# Fitting a nanobody to a toxin's aromatic and charged surface

A protein surface that mixes aromatic rings with charged groups poses an awkward chemical problem. The rings favor a close, nonpolar cover, while the charges beside them need water or a polar partner. The target here, a RelE/ParE family toxin from a type II toxin-antitoxin system in unclassified Candidatus Micrarchaeota, presents such a surface, much of it on helices. The binder is a nanobody of 121 residues. All structures and binding outcomes described here come from computation, and none has been measured.

Target sequence: MYGIEFDSAWDRYFEKLAPDIQKRIWKKILRIKDGLPGRHLHYGIDYFVEEVGQYRVCYKSFEVKKVRRLYFVGDHKEYEKWMRGL

Starting nanobody: EVQLVESGGGLVQAGGFLRLSCELRGSTSSSYNMAWFRQAPGKEREFVAGMGSSPYYAEFVKGRFTISRDNAKSTVYLQMSSLKPEDTAIYFCARGIKGGGLTSPEDVQYWGRGTQVTVSS

Residues are numbered sequentially along each chain, without an antibody numbering scheme. In the starting model, the nanobody's CDR3 loop makes most of the contacts, reaching the target's aromatic Phe6, Phe14 and Trp26, acidic Asp11 and Glu15, and nearby Pro19, Gln22 and Lys23. The CDR1 loop also meets Glu15. Each trial changes the running best and is compared with it.

## Trial 1: Gln109Met

Gln109Met, in CDR3, improves predicted binding. Glutamine lies against the target's Phe6, Phe14 and Trp26, and methionine keeps the same neighbors. Trading a polar amide for a flexible, nonpolar thioether plausibly suits these rings better.

Elsewhere, the nanobody's framework residue Val2 gains contact with the target's Asp11. Arg95 of CDR3, initially paired with the target's Glu15, now forms a salt bridge with Asp11, so the benefit may not be purely local. Met109 is carried forward in the new running best.

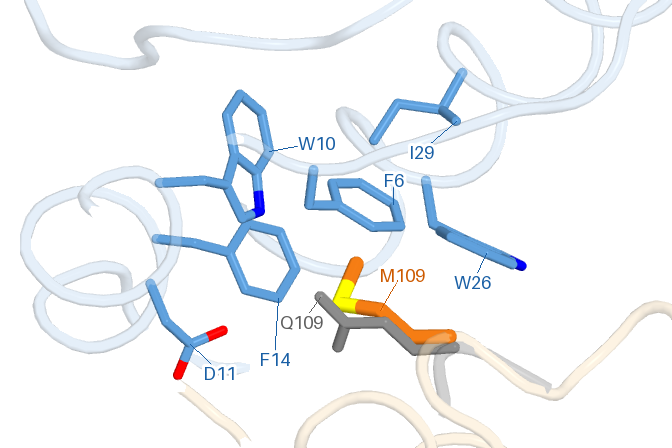
Gln109Met beside the target's Phe6, Phe14 and Trp26, with the old side chain gray, the new one orange and target residues blue. The close-ups each come from a single predicted structure, whose polar contacts are dashed; only those that persist from model to model count as bonds in the text.

## Trial 2: Tyr32Phe

With Tyr32Phe in CDR1, the design ranks far worse. Tyrosine rests against the target's Glu15, whereas the variant cannot be placed reliably on the target. Only a hydroxyl is removed, which suggests that a polar ring tip matters near this acidic residue, although no hydrogen bond from it to the target is modelled. Tyr32 stays.

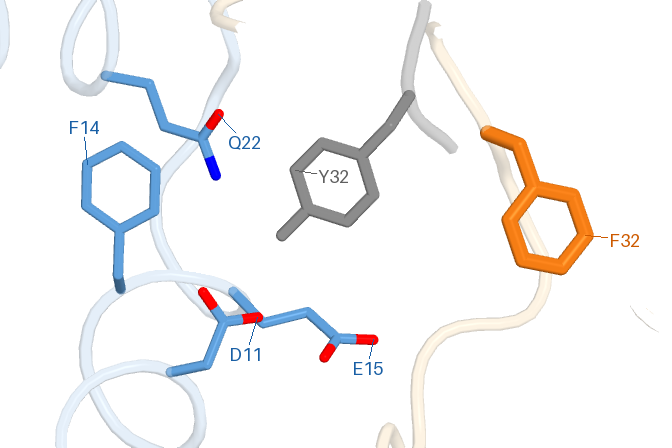
Tyr32Phe near the target's Phe14 and Glu15, with the variant overlaid on the earlier pose.

## Trial 3: Tyr32Asp and Lys98Arg

Together, Tyr32Asp and Lys98Arg score far below the running best, leaving the binding position uncertain. In CDR3, Lys98 hydrogen-bonds to the backbone of the target's Glu15, lies along Pro19 and Gln22, and bonds to Gln22 through its own backbone. Arginine keeps the charge but has a broader tip, while aspartate at 32 would bring negative charge near the target's Glu15. Either could be responsible, and neither is kept.

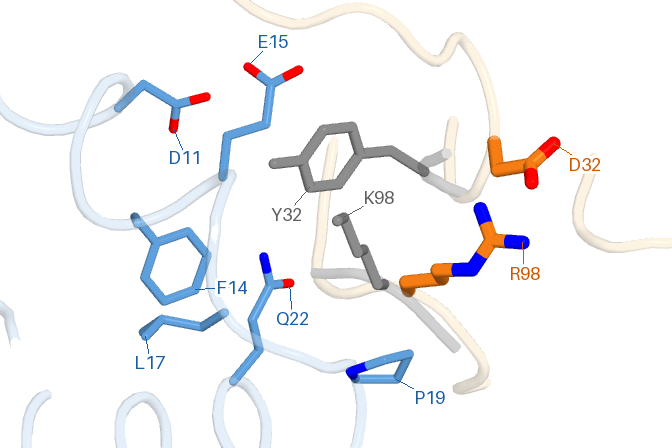
Tyr32Asp and Lys98Arg overlaid on the earlier pose, near the target's Glu15, Pro19 and Gln22.

## Trial 4: Ser27Asp and Lys98Pro

Ser27Asp with Lys98Pro is expected to reduce affinity sharply, and no dependable arrangement of the complex emerges. In the running best, Ser27 of CDR1 hydrogen-bonds to the target's Glu15, which aspartate would tend to repel. Proline at 98 lacks both lysine's amine and a backbone NH, and it restricts the loop's shape. The two effects cannot be separated, and both changes are dropped.

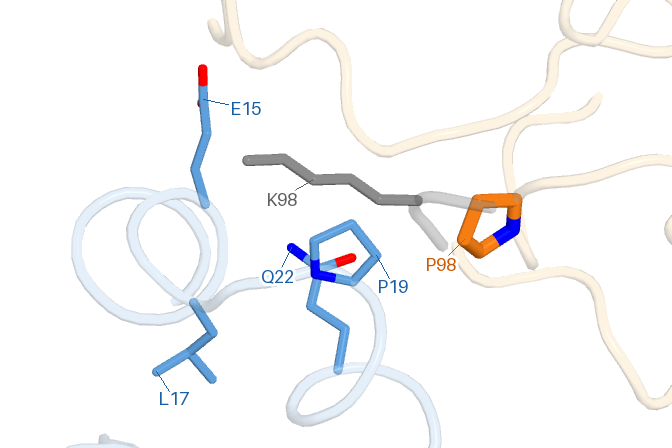
Lys98Pro near the target's Glu15, Pro19 and Gln22, superimposed on the earlier pose.

## Trial 5: Asp107Val and Met109Ile

The CDR3 pair Asp107Val and Met109Ile makes the nanobody much less likely to bind, by the model, with no clear placement on the target. Asp107 only grazes the target's Trp26, while Met109 sits against Phe6, Phe14 and Trp26. Branched isoleucine may fit those rings less well than methionine, but losing the aspartate could equally account for the result. The running best stands.

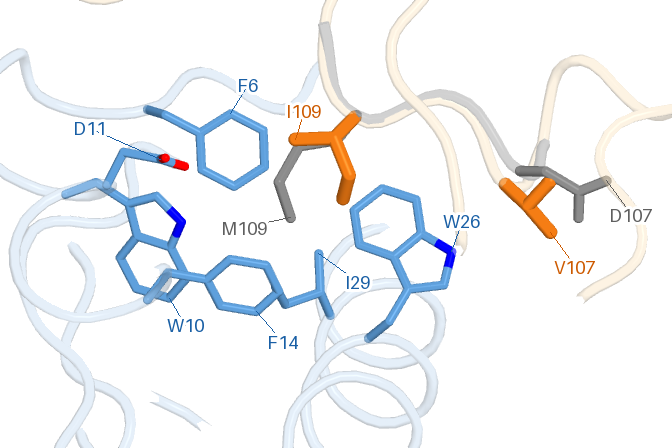
Asp107Val and Met109Ile on the earlier pose, beside the target's Phe6, Phe14 and Trp26.

## Trial 6: Tyr32Ser

Predicted binding falls steeply with Tyr32Ser, and the model no longer settles on a complex. Serine offers a hydroxyl but is probably too short to replace tyrosine's contact with the target's Glu15. Alongside the phenylalanine result, this suggests that the position needs both the ring and its polar tip. Tyrosine is retained.

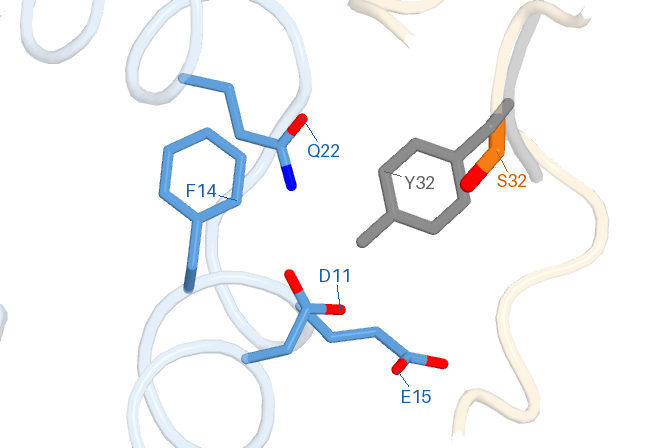
Tyr32Ser near the target's Phe14 and Glu15, shown on the earlier pose.

## Trial 7: Arg95Tyr and Ile97Ser

Combining Arg95Tyr and Ile97Ser in CDR3 gives a design that ranks far worse and binds in a different modelled orientation. Previously, Arg95 forms a salt bridge with the target's Asp11, and Ile97 nestles among Phe14, Gln22, Lys23 and Trp26. Now both new residues touch only Trp26. Losing a charge pair and a nonpolar anchor together could explain the shift, though their shares are unknown. Neither change is adopted.

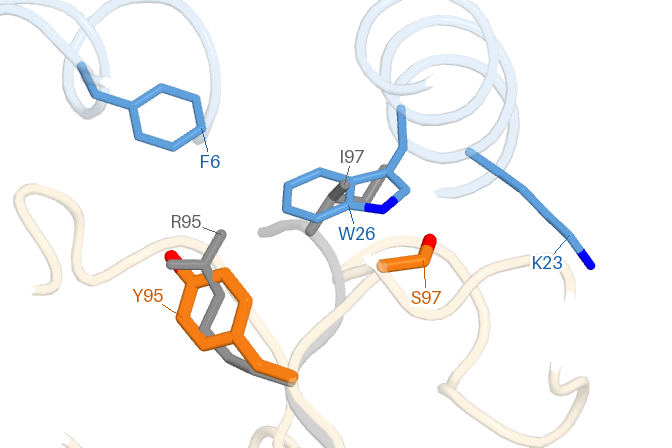
Arg95Tyr and Ile97Ser near the target's Phe6, Lys23 and Trp26, with the old binder overlaid on the new pose.

## Trial 8: Ser27Leu and Ile97Ser

A design carrying Ser27Leu and Ile97Ser scores far below the running best, and its contacts cannot be assigned with confidence. Leucine cannot reproduce Ser27's side-chain hydrogen bonding near the target's Glu15. Serine at 97 offers little of the hydrocarbon that isoleucine sets against the target's Phe14 and Trp26. Each is a plausible mismatch, and both are discarded.

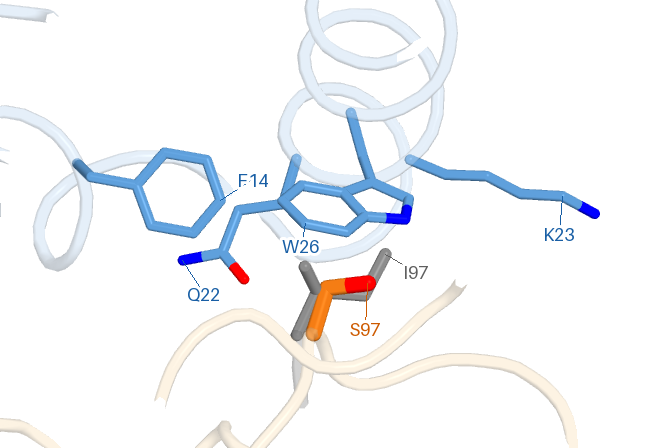
Ile97Ser among the target's Phe14, Gln22, Lys23 and Trp26, overlaid on the earlier pose.

## Trial 9: Gly26Ser and Tyr110Val

Gly26Ser plus Tyr110Val greatly reduces predicted binding and leaves the orientation unresolved. In CDR3, Tyr110 contacts the target's Phe6 and Asp11 and hydrogen-bonds to the latter, a dual role that short, nonpolar valine is poorly equipped to fill. Gly26 in CDR1 has no consistent target contact, but its flexibility may matter to the loop, so neither change can be singled out. The original residues remain.

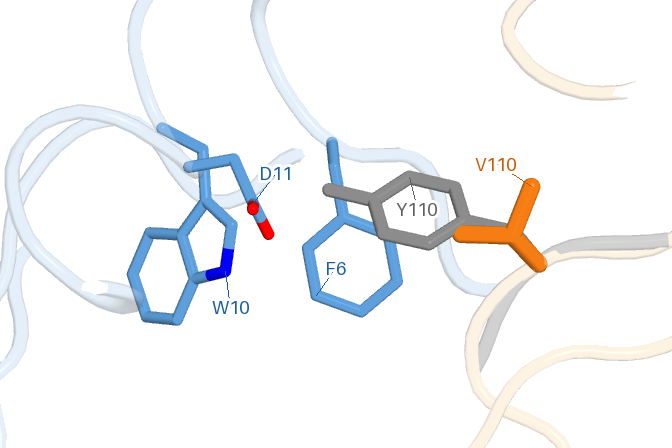
Tyr110Val beside the target's Phe6, Trp10 and Asp11, placed on the earlier pose.

## Trial 10: Asp107Thr

Asp107Thr alone ranks far worse, with no trustworthy model of the bound state. The aspartate's slight brush with the target's Trp26 does not explain so large a loss. It may instead help hold CDR3 in shape. This result also cautions against blaming isoleucine for trial 5, where Asp107 is replaced too. Aspartate stays.

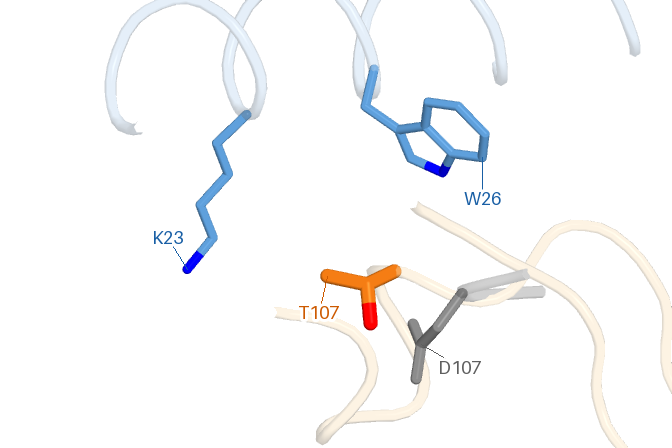
Asp107Thr near the target's Lys23 and Trp26.

## Trial 11: Ser27Tyr

After Ser27Tyr, the nanobody is far less likely to bind, by the model, and has no well-defined position on the target. Tyrosine retains a hydroxyl but carries it much farther from the backbone. The hydrogen bond to the target's Glu15 may therefore depend on serine's short reach, or the ring may crowd CDR1. The change is rejected.

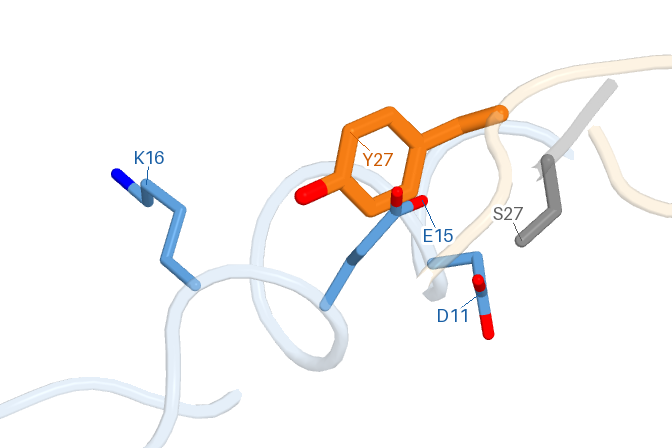
Ser27Tyr near the target's Asp11, Glu15 and Lys16, superimposed on the earlier pose.

## Trial 12: Lys98Trp and Asp107Tyr

Introducing Lys98Trp and Asp107Tyr is expected to lower affinity substantially, and the modelled placement becomes unreliable. Tryptophan replaces a slender, charged chain that reaches the target's Glu15 backbone. Tyrosine puts a ring near the target's Trp26 but removes an aspartate already seen to be sensitive. The pair says little about position 98 alone and is set aside.

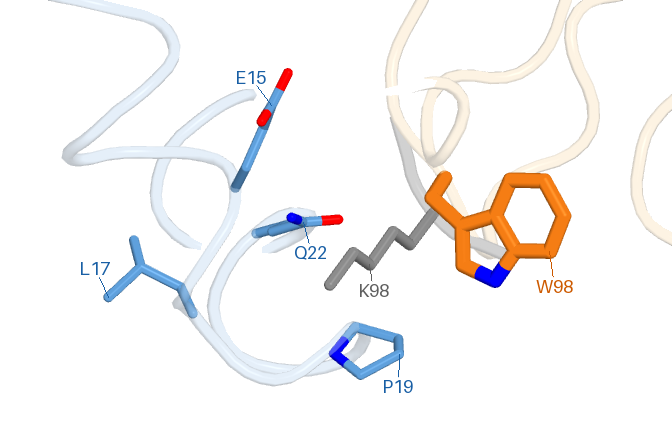
Lys98Trp beside the target's Glu15, Leu17, Pro19 and Gln22.

## Trial 13: Thr28Gly and Ile97Trp

Thr28Gly with Ile97Trp scores far below the running best and yields no convincing complex. Thr28 in CDR1 only lightly touches the target's Glu15, though glycine could loosen that loop. Tryptophan may be too bulky for isoleucine's place between the target's Phe14 and Trp26. With the cause unresolved, neither change goes forward.

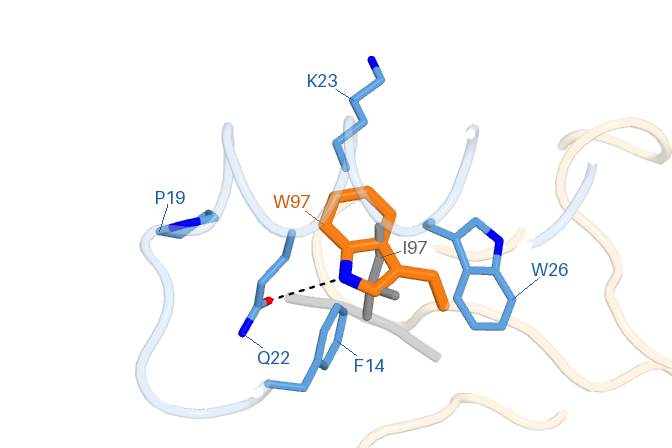
Ile97Trp among the target's Phe14, Gln22, Lys23 and Trp26.

## Trial 14: Ile97Phe

Predicted binding is greatly reduced by Ile97Phe, and the variant's location on the target is uncertain. Phenylalanine is nonpolar like isoleucine, so hydrophobicity alone seems insufficient. The space bounded by the target's Phe14, Gln22, Lys23 and Trp26 probably suits a compact, branched chain better than a broad ring. Ile97 remains.

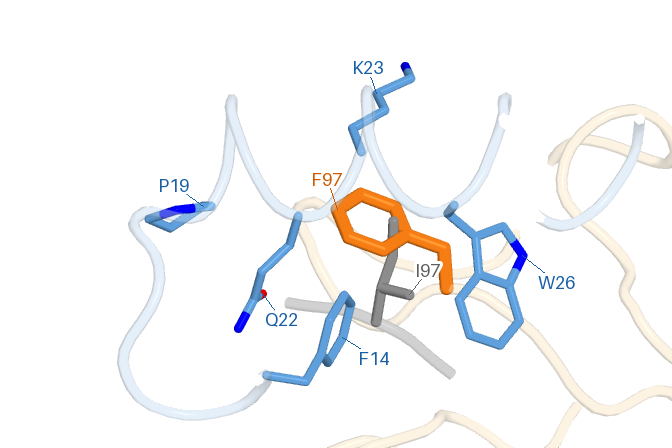
Ile97Phe against the target's Phe14, Gln22, Lys23 and Trp26.

## Trial 15: Ser27Lys and Lys98Leu

With Ser27Lys and Lys98Leu, the design ranks far worse and lacks a credible binding arrangement. Lysine at 27 could in principle pair with the target's Glu15, but it is much longer than the serine bonded there. Leucine at 98 could still lie against the target's Pro19 but has no amine for the Glu15 backbone. Either might cause the loss, and the running best is unchanged.

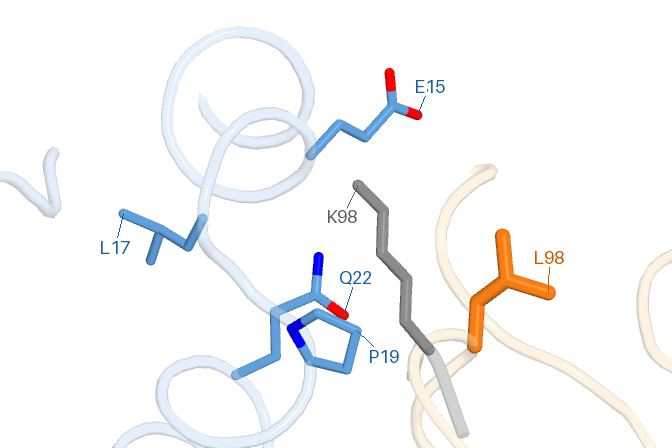
Lys98Leu near the target's Glu15, Leu17, Pro19 and Gln22.

## Trial 16: Ile97Ser

On its own, Ile97Ser scores far below the running best, with no secure placement. A small polar residue probably leaves the target's Phe14 and Trp26 poorly covered. This change is enough for a large loss, so trials 7 and 8 cannot establish the effects of Arg95Tyr or Ser27Leu. Isoleucine is kept.

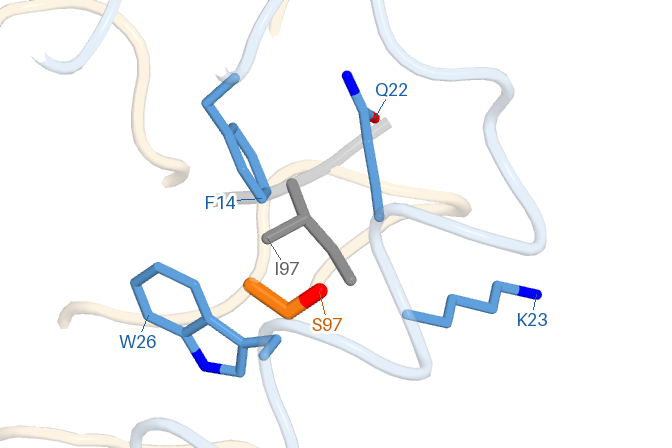
Ile97Ser beside the target's Phe14, Gln22, Lys23 and Trp26.

## Trial 17: Ser29Tyr and Gly101Ser

Ser29Tyr in CDR1 and Gly101Ser in CDR3 together improve predicted binding. Neither position makes consistent contact with the target before or after, but the nanobody's Lys98 gains a hydrogen bond to the backbone of the target's Leu17. An indirect adjustment of the loops is plausible, though neither change can take the credit alone. Both join the running best.

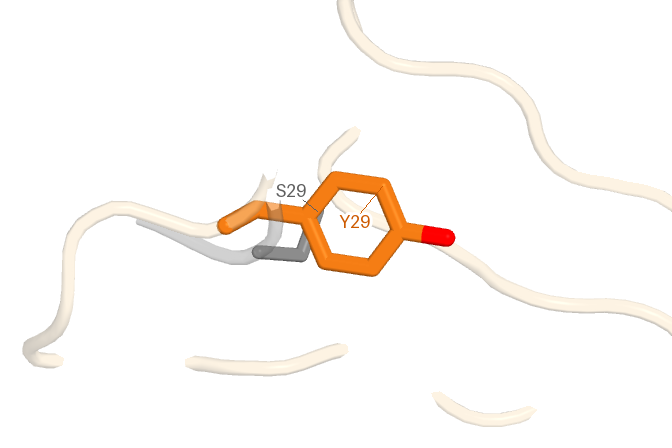
Ser29Tyr, with no target residue close enough to be drawn.

## The resulting design

The overall best combines Ser29Tyr, Gly101Ser and Gln109Met. It ranks far better than the start, and its predicted interface is moderately confident.

Final nanobody: EVQLVESGGGLVQAGGFLRLSCELRGSTYSSYNMAWFRQAPGKEREFVAGMGSSPYYAEFVKGRFTISRDNAKSTVYLQMSSLKPEDTAIYFCARGIKGGSLTSPEDVMYWGRGTQVTVSS

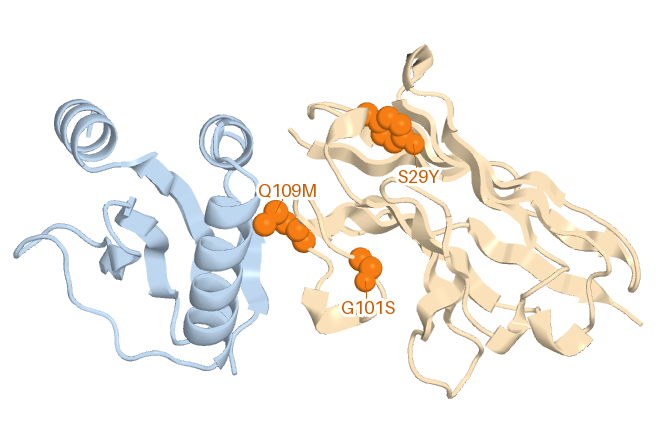
The final complex, with the target pale blue, the binder pale orange and side chains that differ from the start shown as orange spheres.

## What this target wants from a binder

The predictions favor well-fitted nonpolar side chains against the target's aromatic residues. The nanobody's Ile97 supplies a compact, branched shape between Phe14 and Trp26, where both serine and phenylalanine fare much worse. At position 109, methionine is preferred to glutamine against the target's Phe6, Phe14 and Trp26.

Around that patch, the modelled interface relies on polar partners. The target's Asp11 meets the nanobody's positive Arg95, the hydrogen-bonding aromatic Tyr110 and nonpolar Val2. The target's Glu15 contacts the nanobody's Tyr32 and, in the final model, hydrogen-bonds with Thr28. The nanobody's long, flexible Lys98 reaches the target backbone at Glu15 and Leu17 while lying along Pro19 and Gln22. Arg95, Lys98 and Tyr110 are never changed alone, so the case for keeping them rests mainly on their contacts.

The predictions argue against removing either the ring or the hydroxyl from the nanobody's Tyr32, enlarging Ser27, or treating Asp107 as expendable because it makes so little contact. Above all, they favor keeping Ile97 and Met109 against the target's rings, with hydrogen-bond donors and positive charge facing its acidic side chains and exposed backbone.